Sequence Changes in a Minibinder Against a Ger(x)C Family C-Terminal Domain

The target is the C-terminal domain-containing protein of the Ger(x)C spore germination family from unclassified Paenibacillus; the sequence used may be a single domain of it. Proteins of this family take part in spore germination.

Target sequence: MDGVYVISKGTSQGRVAGADADGTRYVNYERVHQYPLYVYGNGGKTPDLTLMLRHPKTRITARKQGDGVTFDLVTSVKSSITEDHGAPRSPHAMEQEAEKQIESQIRDTFEKTKSRKIDSYGLVEHLYRHNLPLWQQEVSQRADPLERFKLGKVEVHVDILNASTYKYSD

The binder is a minibinder of 66 residues, with two helices followed by two strands.

Starting design: SRREIDKDLYDYLTAALEYINETGMPHEEGKKMIRKEVEKILAKYGVKGYKIFILLSDEQLTLFVR

Co-folded model of the target and the binder:
Amino acid sequence: MDGVYVISKGTSQGRVAGADADGTRYVNYERVHQYPLYVYGNGGKTPDLTLMLRHPKTRITARKQGDGVTFDLVTSVKSSITEDHGAPRSPHAMEQEAEKQIESQIRDTFEKTKSRKIDSYGLVEHLYRHNLPLWQQEVSQRADPLERFKLGKVEVHVDILNASTYKYSD
Amino acid sequence: SRREIDKDLYDYLTAALEYINETGMPHEEGKKMIRKEVEKILAKYGVKGYKIFILLSDEQLTLFVR
Repeated sequence: MDGVYVISKGTSQGRVAGADADGTRYVNYERVHQYPLYVYGNGGKTPDLTLMLRHPKTRITARKQGDGVTFDLVTSVKSSITEDHGAPRSPHAMEQEAEKQIESQIRDTFEKTKSRKIDSYGLVEHLYRHNLPLWQQEVSQRADPLERFKLGKVEVHVDILNASTYKYSD
Repeated sequence: SRREIDKDLYDYLTAALEYINETGMPHEEGKKMIRKEVEKILAKYGVKGYKIFILLSDEQLTLFVR
């Protein structure tokens, strides 16, 4: 028999909840339908771009580094512009703005939940399923395996599907 | 069946995390309690030849059975 069972305090579905969970919507989060992203360009107090996000996918790869494990994440997400109030800029620039903000959300959630000893991204289960020797070395022998987990590369790809047609639709 | 095992484990683990938090039970004691009960659940369904690993904090409980 082989199984992994995760119970998290404060969630109805055994998931992390609250504002500290923003990054979980992109990483190892099943059944995400649609989700608005409010993009704050140049540190503004109001969003200059609103995207409707859908179908996030994150690929996780793990590597031993030093006395711990480093995880590289590649996240892809599809989106549509619902509002654009910023200065004129290319679709590529809009994607880069969103990508930077999403990367920050992923990194911030990781650090905040790690400090609470919560594995919000299912990294321990990822090792168990895809790199059992590393799981045995870095998880099964330790009281607090998360302490030695780090994010390496967090690469985000946002595809704005209506970028070429948005300005024509009035 | 596997679904019955999964349900029994999930139900117990949910209650266990609540109990440990409500009582303030030390985590090492909590792990021992969980291991003993999980072994009873697995024995109920005739499961043998496994290893159990438990990660426990105030906010998250993870059980690995392999």

The site centers on the target strand G3 to S8, flanked by the loop residues M1, D2 and K9 and by a helix carrying V124 and Y128. In the starting design, binder strand 2 pairs with this target strand through its backbone, while binder helix 1 lays L9, L13 and L17 over target Y5 and I7. All structures here are models, and every gain, loss or absence of change is a computed estimate, not a measurement. The starting design is the first incumbent.

1. The first mutant carries V65M alone. V65 lies near the end of binder strand 2, where its backbone pairs with the backbone of target G3. The mutation is computed to be strongly unfavorable, and the incumbent stays. No reliable placement is predicted for M65, so its contacts are unknown. A longer, more flexible side chain may be hard to accommodate here.

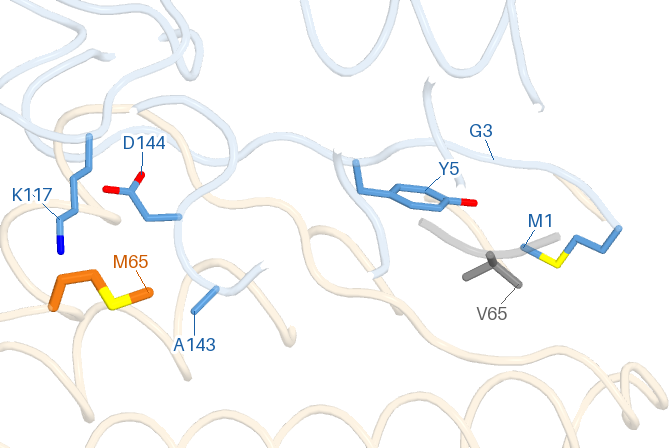
Close-up of V65M laid onto the earlier design's pose, with the old side chain in gray, the new one in orange and target residues M1, G3, Y5, K117, A143 and D144 in blue. These views use one predicted model apiece and draw its polar contacts as dashes; the discussion ignores those that don't recur across predictions.

2. The next mutant is L17A/L63V/F64Y. In the incumbent, L17 on helix 1 packs on target I7. On strand 2, L63 pairs with and packs on target Y5, while F64 packs on target V4, V124, Y128 and W135. Together the mutations are computed to be unfavorable, and the incumbent is kept. The interface of the mutant is not predicted with confidence. A17 and V63 are both smaller than leucine, which may cost hydrophobic packing, but the individual shares cannot be separated.

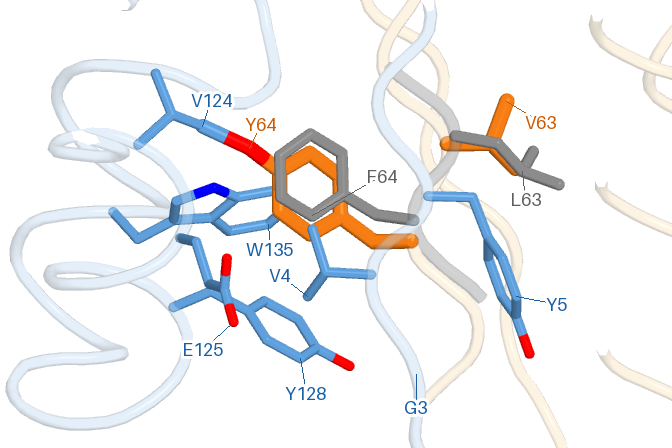
Close-up of L63V and F64Y, with target residues G3, V4, Y5, V124, E125, Y128 and W135 drawn.

3. L9Y/E59V/F64Y changes helix 1, the loop before strand 2, and strand 2 itself. L9 packs on target Y5. E59 pairs through its backbone with target K9, packs on target R116 and I118, and forms a salt bridge with R116. F64 covers the same target residues as before. This mutant, too, is computed to be unfavorable against the incumbent, which remains in place. The new contacts are unresolved. Y64 would bring a polar hydroxyl to a largely hydrophobic patch, a possible but unproven contributor.

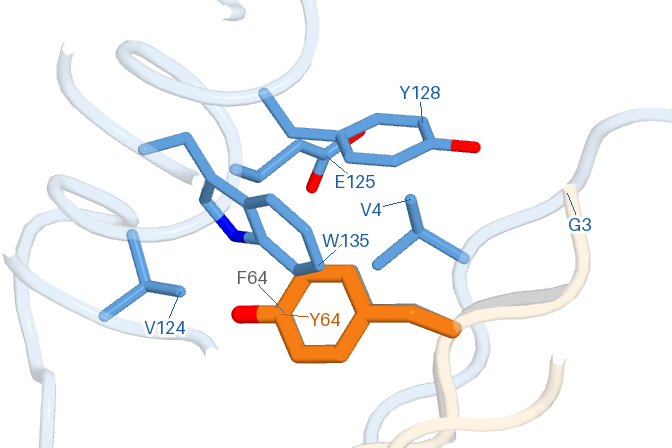
Close-up of F64Y laid onto the earlier design's pose, with target residues G3, V4, V124, E125, Y128 and W135 drawn.

4. In L17F/P26S/F53H, L17 again starts from packing on target I7. P26 sits in a binder loop without a lasting target contact, and F53 on strand 1 packs on target W135 and S140. The combination is computed to be neutral, so the incumbent does not change. F17 now packs on target I7, S8 and K9, consistent with its larger ring, while H53 keeps the contacts of F53. Why the wider reach of F17 brings no net gain is not evident from the contacts.

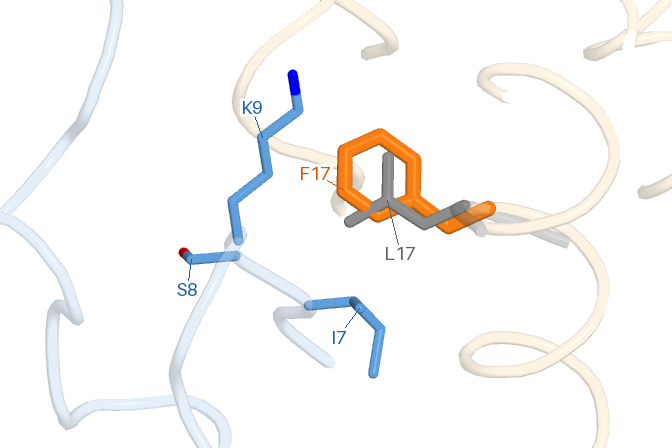
Close-up of L17F, with target residues I7, S8 and K9 drawn.

5. R2F/F53M/L63Y begins at the start of helix 1, where R2 packs on target M1 and its side chain hydrogen-bonds to the backbone of target D2. F53 packs on target W135 and S140, and L63 pairs with and packs on target Y5. The mutant is computed to be strongly unfavorable, leaving the incumbent untouched. Its interface cannot be placed reliably. The bulkier, polar Y63 may suit the space beside target Y5 less well than leucine, though the other mutations could contribute equally.

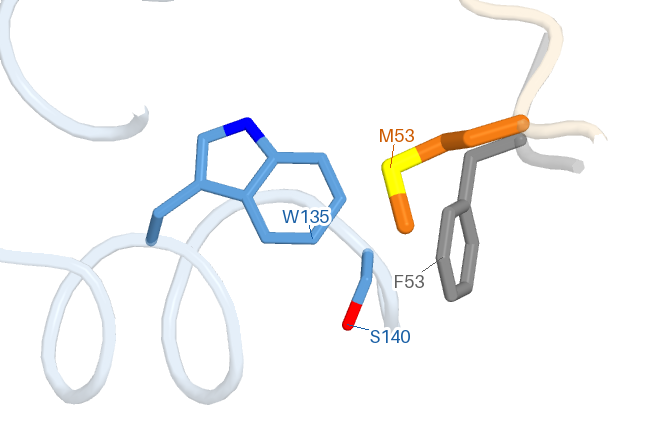
Close-up of F53M laid onto the earlier design's pose, with target residues W135 and S140 drawn.

6. L17Y/T62W/F64T alters the helix 1 contact with target I7 and two neighbors on strand 2. T62 only grazes target V4, Y5 and V6, whereas F64 packs on V4, V124, Y128 and W135. The set is computed to be unfavorable, and the incumbent is retained. No dependable contacts are predicted for the new residues. T64 is small and polar where a large aromatic side chain stood, so lost hydrophobic packing is a plausible part of the cause.

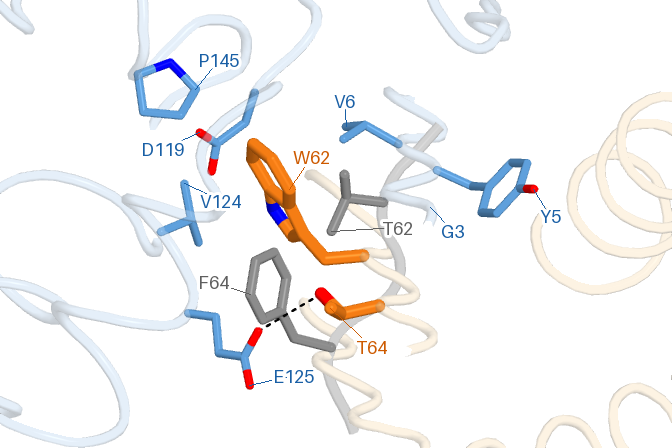
Close-up of T62W and F64T, with target residues G3, Y5, V6, D119, V124, E125 and P145 drawn.

7. Y10L/T14I/L55R modifies helix 1 and strand 1. Y10 packs on target I7, T14 lies close to I7 with little contact, and L55 packs on target V124 and P145. Relative to the incumbent, the mutant is computed to be favorable by a large margin, and it becomes the new incumbent. The binder also shifts on the target. L10 now packs on target Y5 and G14, and I14 on I7 and Q13. R55 hydrogen-bonds to target N28 and forms a salt bridge with E125, despite lying near the like-charged R129. Elsewhere, D6 gains a salt bridge with target R15 and S57 a hydrogen bond to E125, while R2 loses its bond to D2 and F53 leaves W135. The new hydrophobic and charge contacts probably help, but the shift prevents assigning credit to any one mutation.

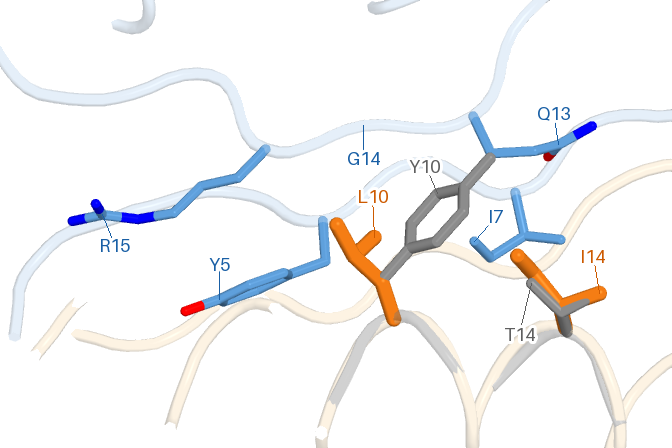
Close-up of Y10L and T14I, with the old binder laid onto the new pose and target residues Y5, I7, Q13, G14 and R15 drawn.

8. L9V/L13M/R66A is built on this shifted pose. L9 packs on target Y5, L13 on Y5 and I7, and R66, the last residue, has slight contact with target D2, Y29 and Q34. The mutant is computed to be strongly unfavorable, so the incumbent stands. Yet V9 and M13 keep the same target partners, and A66 merely lies near M1 and D2. These contacts do not explain so large a loss; removing the positive charge of R66 near acidic D2 may play a part.

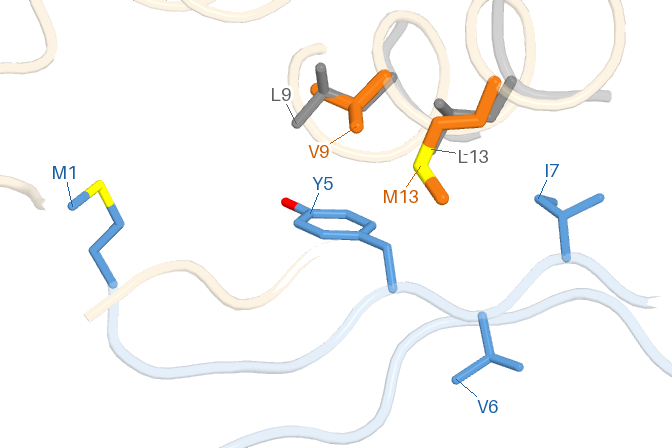
Close-up of L9V and L13M, with target residues M1, Y5, V6 and I7 drawn.

9. L9F/L61W/T62N again changes the residue on target Y5, together with two on strand 2. L61 pairs with target I7 through its backbone, and T62 lies lightly against target V4, Y5, V6 and N28. Against the incumbent, this combination is computed to be strongly unfavorable, and it is not carried forward. The new side chains have no trustworthy placement. Phenylalanine and tryptophan are both bulkier than the leucines they replace, and poor fit is one possible explanation.

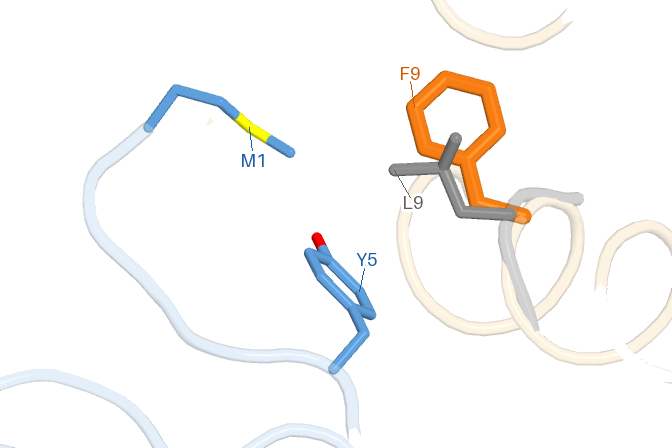
Close-up of L9F laid onto the earlier design's pose, with target residues M1 and Y5 drawn.

10. For R2E/I54H/E59D, the incumbent has R2 packed on target M1 and R15, close to the like charge of R15. I54 on strand 1 has slight contact with target E30, and E59 pairs by backbone with target K9 and packs on E125. The mutant is computed to be strongly unfavorable, and the incumbent is unchanged. No firm interface is predicted. On charge alone, E2 should suit target R15 better than arginine does, so the known contacts leave the result unexplained.

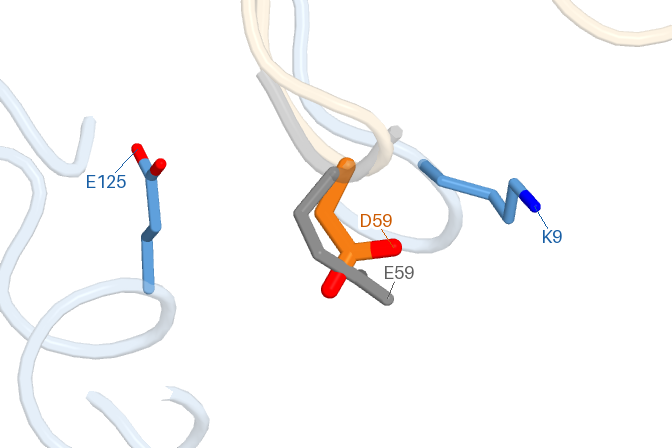
Close-up of E59D, with target residues K9 and E125 drawn.

11. D6N/L10M/Q60L touches both polar and hydrophobic positions. D6 hydrogen-bonds to target Y5 and forms a salt bridge with R15, L10 packs on Y5 and G14, and Q60 packs on S8 while its side chain hydrogen-bonds to the backbone of D119. The mutant is computed to be unfavorable, and the incumbent remains. N6 keeps the bond to Y5 but not the salt bridge. M10 spreads to target I7 and Q13, while L60 retains only the packing on S8. The lost polar interactions are a reasonable explanation, though they cannot be ranked.

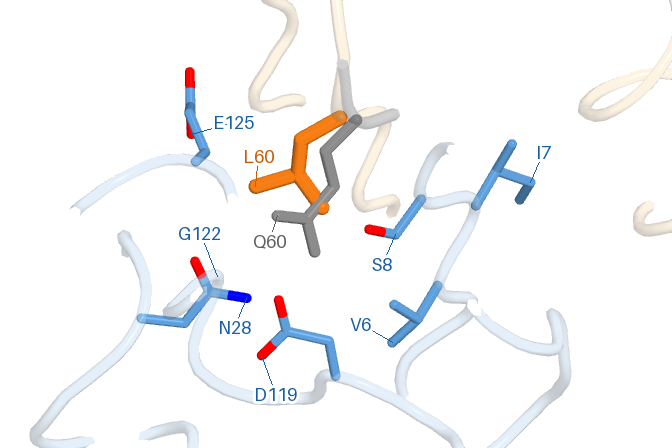
Close-up of Q60L, with target residues V6, I7, S8, N28, D119, G122 and E125 drawn.

12. L10Y/I14T/F53H restores the starting residues at positions 10 and 14 and changes F53, which now packs on target E30 and R31. L10 rests on target Y5 and G14, and I14 on I7 and Q13. Compared with the incumbent, the mutant is computed to be strongly unfavorable and is set aside. Its contacts are not reliably modelled. T14 is smaller and more polar than isoleucine, so weaker packing near target I7 may contribute, alongside any effect of Y10 or H53.

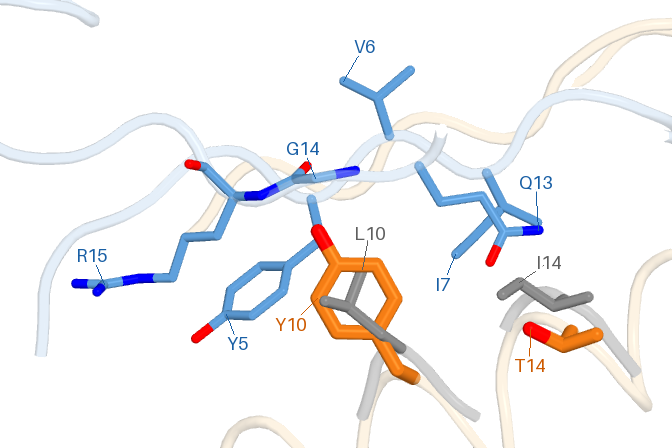
Close-up of L10Y and I14T, with target residues Y5, V6, I7, Q13, G14 and R15 drawn.

13. L17F/S57T/V65M brings back two mutations already seen, now in the shifted pose. L17 packs on target I7, S57 hydrogen-bonds to E125, and V65 packs on M1 and Y5 while pairing with G3. Here the combination is computed to be favorable, and it becomes the incumbent. F17 packs on I7 and K9, T57 adds packing on E125 to its hydrogen bond, and M65 keeps M1 and the pairing with G3 but leaves Y5. Elsewhere, Q60 gains hydrogen bonds to target S8 and N28. The larger F17 and T57 plausibly add contact, but no single mutation can be credited.

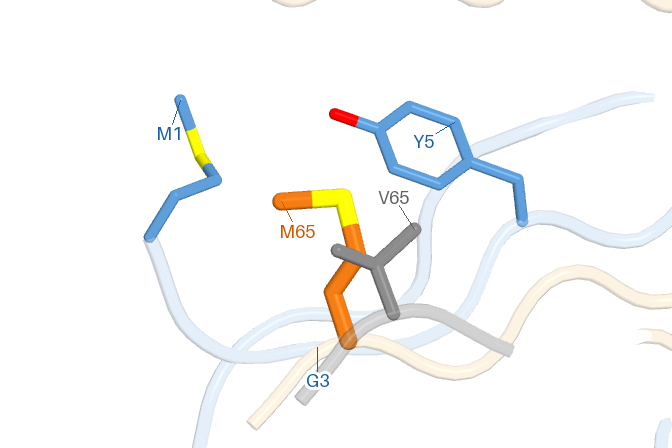
Close-up of V65M, with target residues M1, G3 and Y5 drawn.

14. E59M is tested alone. In the incumbent, E59 pairs by backbone with target K9, forms a salt bridge with the same lysine, and packs on target E125 and Y128. The mutation is computed to be favorable, and the mutant becomes the incumbent. M59 keeps the backbone pairing and the packing but gives up the salt bridge. Removing a negative charge beside target E125 probably relieves repulsion that outweighs the attraction to K9. With no other mutation present, the gain belongs to this position.

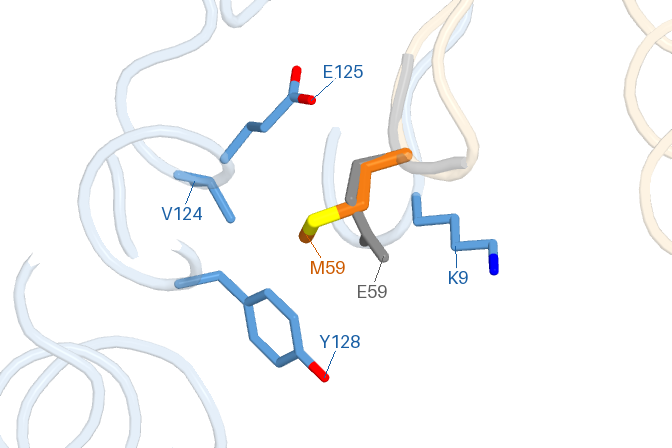
Close-up of E59M, with target residues K9, V124, E125 and Y128 drawn.

15. I14Y/T57D/L63W alters three contacting positions: I14 on target I7 and Q13, T57 hydrogen-bonded to and packed on E125, and L63 paired with and packed on Y5. The result is computed to be strongly unfavorable, and the incumbent holds. None of the new side chains is placed with confidence. D57 would set a negative charge near acidic E125, a likely source of repulsion, although the two aromatic replacements may matter as well.

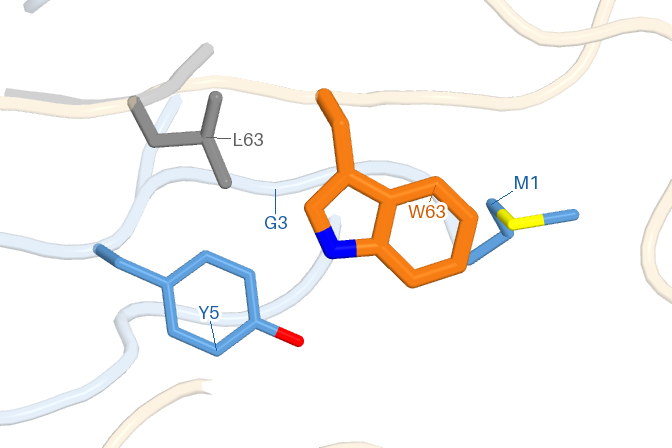
Close-up of L63W laid onto the earlier design's pose, with target residues M1, G3 and Y5 drawn.

16. R55K exchanges one basic residue for another. R55 hydrogen-bonds to and packs on target N28 and forms a salt bridge with E125. The mutation is computed to be neutral, so the incumbent keeps its arginine. K55 retains the hydrogen bond to N28 and packs on E30 as well, but its salt bridge with E125 is absent from the model. Elsewhere, I5 gains packing on M1 and Q60 loses its bond to S8. Preserved positive charge and the N28 contact may account for the small effect.

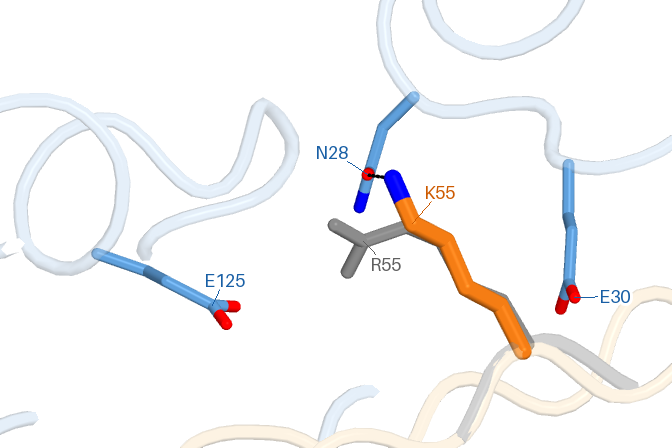
Close-up of R55K, with target residues N28, E30 and E125 drawn.

17. L10M/L61I/F64W makes conservative hydrophobic exchanges. L10 packs on target Y5 and G14, L61 pairs with and packs on I7, and F64, in this pose, packs on V4, T24 and Y29. The mutant is computed to be neutral, and the incumbent is retained. M10 extends to target I7 and Q13, I61 keeps both interactions of leucine, and W64 keeps the packing of F64 while adding a hydrogen bond to T24. Similar hydrophobic character probably explains why little changes overall.

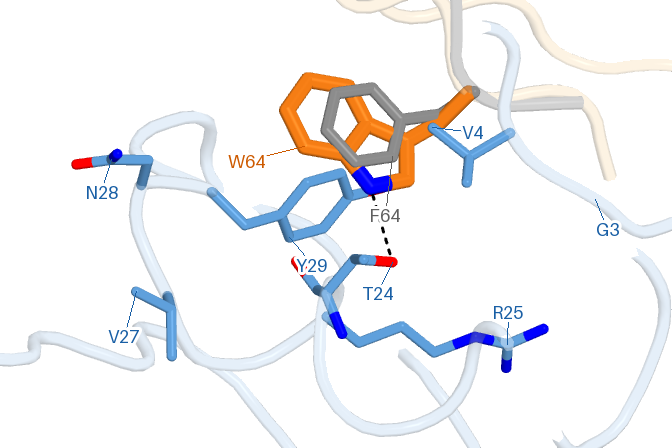
Close-up of F64W, with target residues G3, V4, T24, R25, V27, N28 and Y29 drawn.

18. L13H/T62F/L63F affects helix 1 and strand 2. L13 packs on target Y5 and I7, T62 lightly meets V4, Y5 and V6, and L63 pairs with and packs on Y5. The mutant is computed to be strongly unfavorable, and the incumbent is not replaced. The new contacts remain undetermined. H13 is more polar than leucine and may suit the hydrophobic surface of target I7 poorly, but the phenylalanines cannot be excluded as causes.

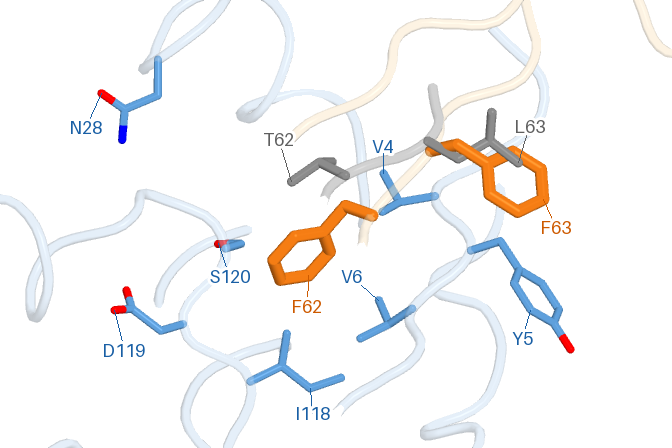
Close-up of T62F and L63F, with target residues V4, Y5, V6, N28, I118, D119 and S120 drawn.

The overall best is therefore the E59M mutant, which carries Y10L, T14I, L17F, L55R, S57T, E59M and V65M relative to the start. It is computed to be far more favorable than the starting design, with a confidently modelled interface.

Final design: SRREIDKDLLDYLIAAFEYINETGMPHEEGKKMIRKEVEKILAKYGVKGYKIFIRLTDMQLTLFMR

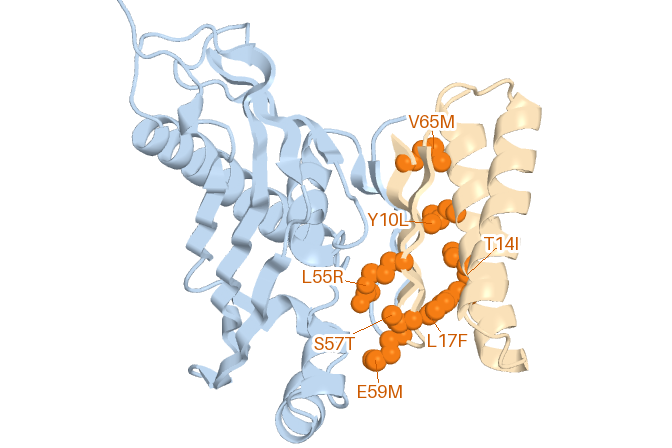
The whole final complex, with the target in pale blue, the binder in pale orange and the side chains that differ from the start as orange spheres.

What this target wants, according to the predictions, is first a binder strand paired with its own strand from G3 to I7. Binder residues 59, 61, 63 and 65 supply that backbone pairing. Leucine is favored at 63: valine, tyrosine, tryptophan and phenylalanine all appear in unfavorable mutants, though always in company. Leucine or isoleucine serves at 61. At 64, a phenylalanine or tryptophan is preferred, while tyrosine and threonine occur only in unfavorable sets. Methionine at 65 depends on context, failing alone in the first pose but belonging to a favorable set in the shifted one.

Second, target Y5 and I7 call for a hydrophobic helix face. Leucine at 9, 10 and 13, isoleucine at 14 and phenylalanine at 17 fill this role in the final design. Methionine at 10 gives mixed results, and polar or poorly sized replacements along this face are best avoided.

Third, charge should match the surroundings. An acidic residue at 6 faces target R15, and a basic one at 55 suits N28 and E125, with arginine and lysine nearly equivalent. Threonine at 57 can hydrogen-bond to E125, where aspartate is a risk. Glutamine at 60 offers hydrogen bonds that leucine cannot. The clearest single lesson is at 59, where uncharged methionine is favored over glutamate beside E125. The other preferences rest largely on combined mutations and remain provisional.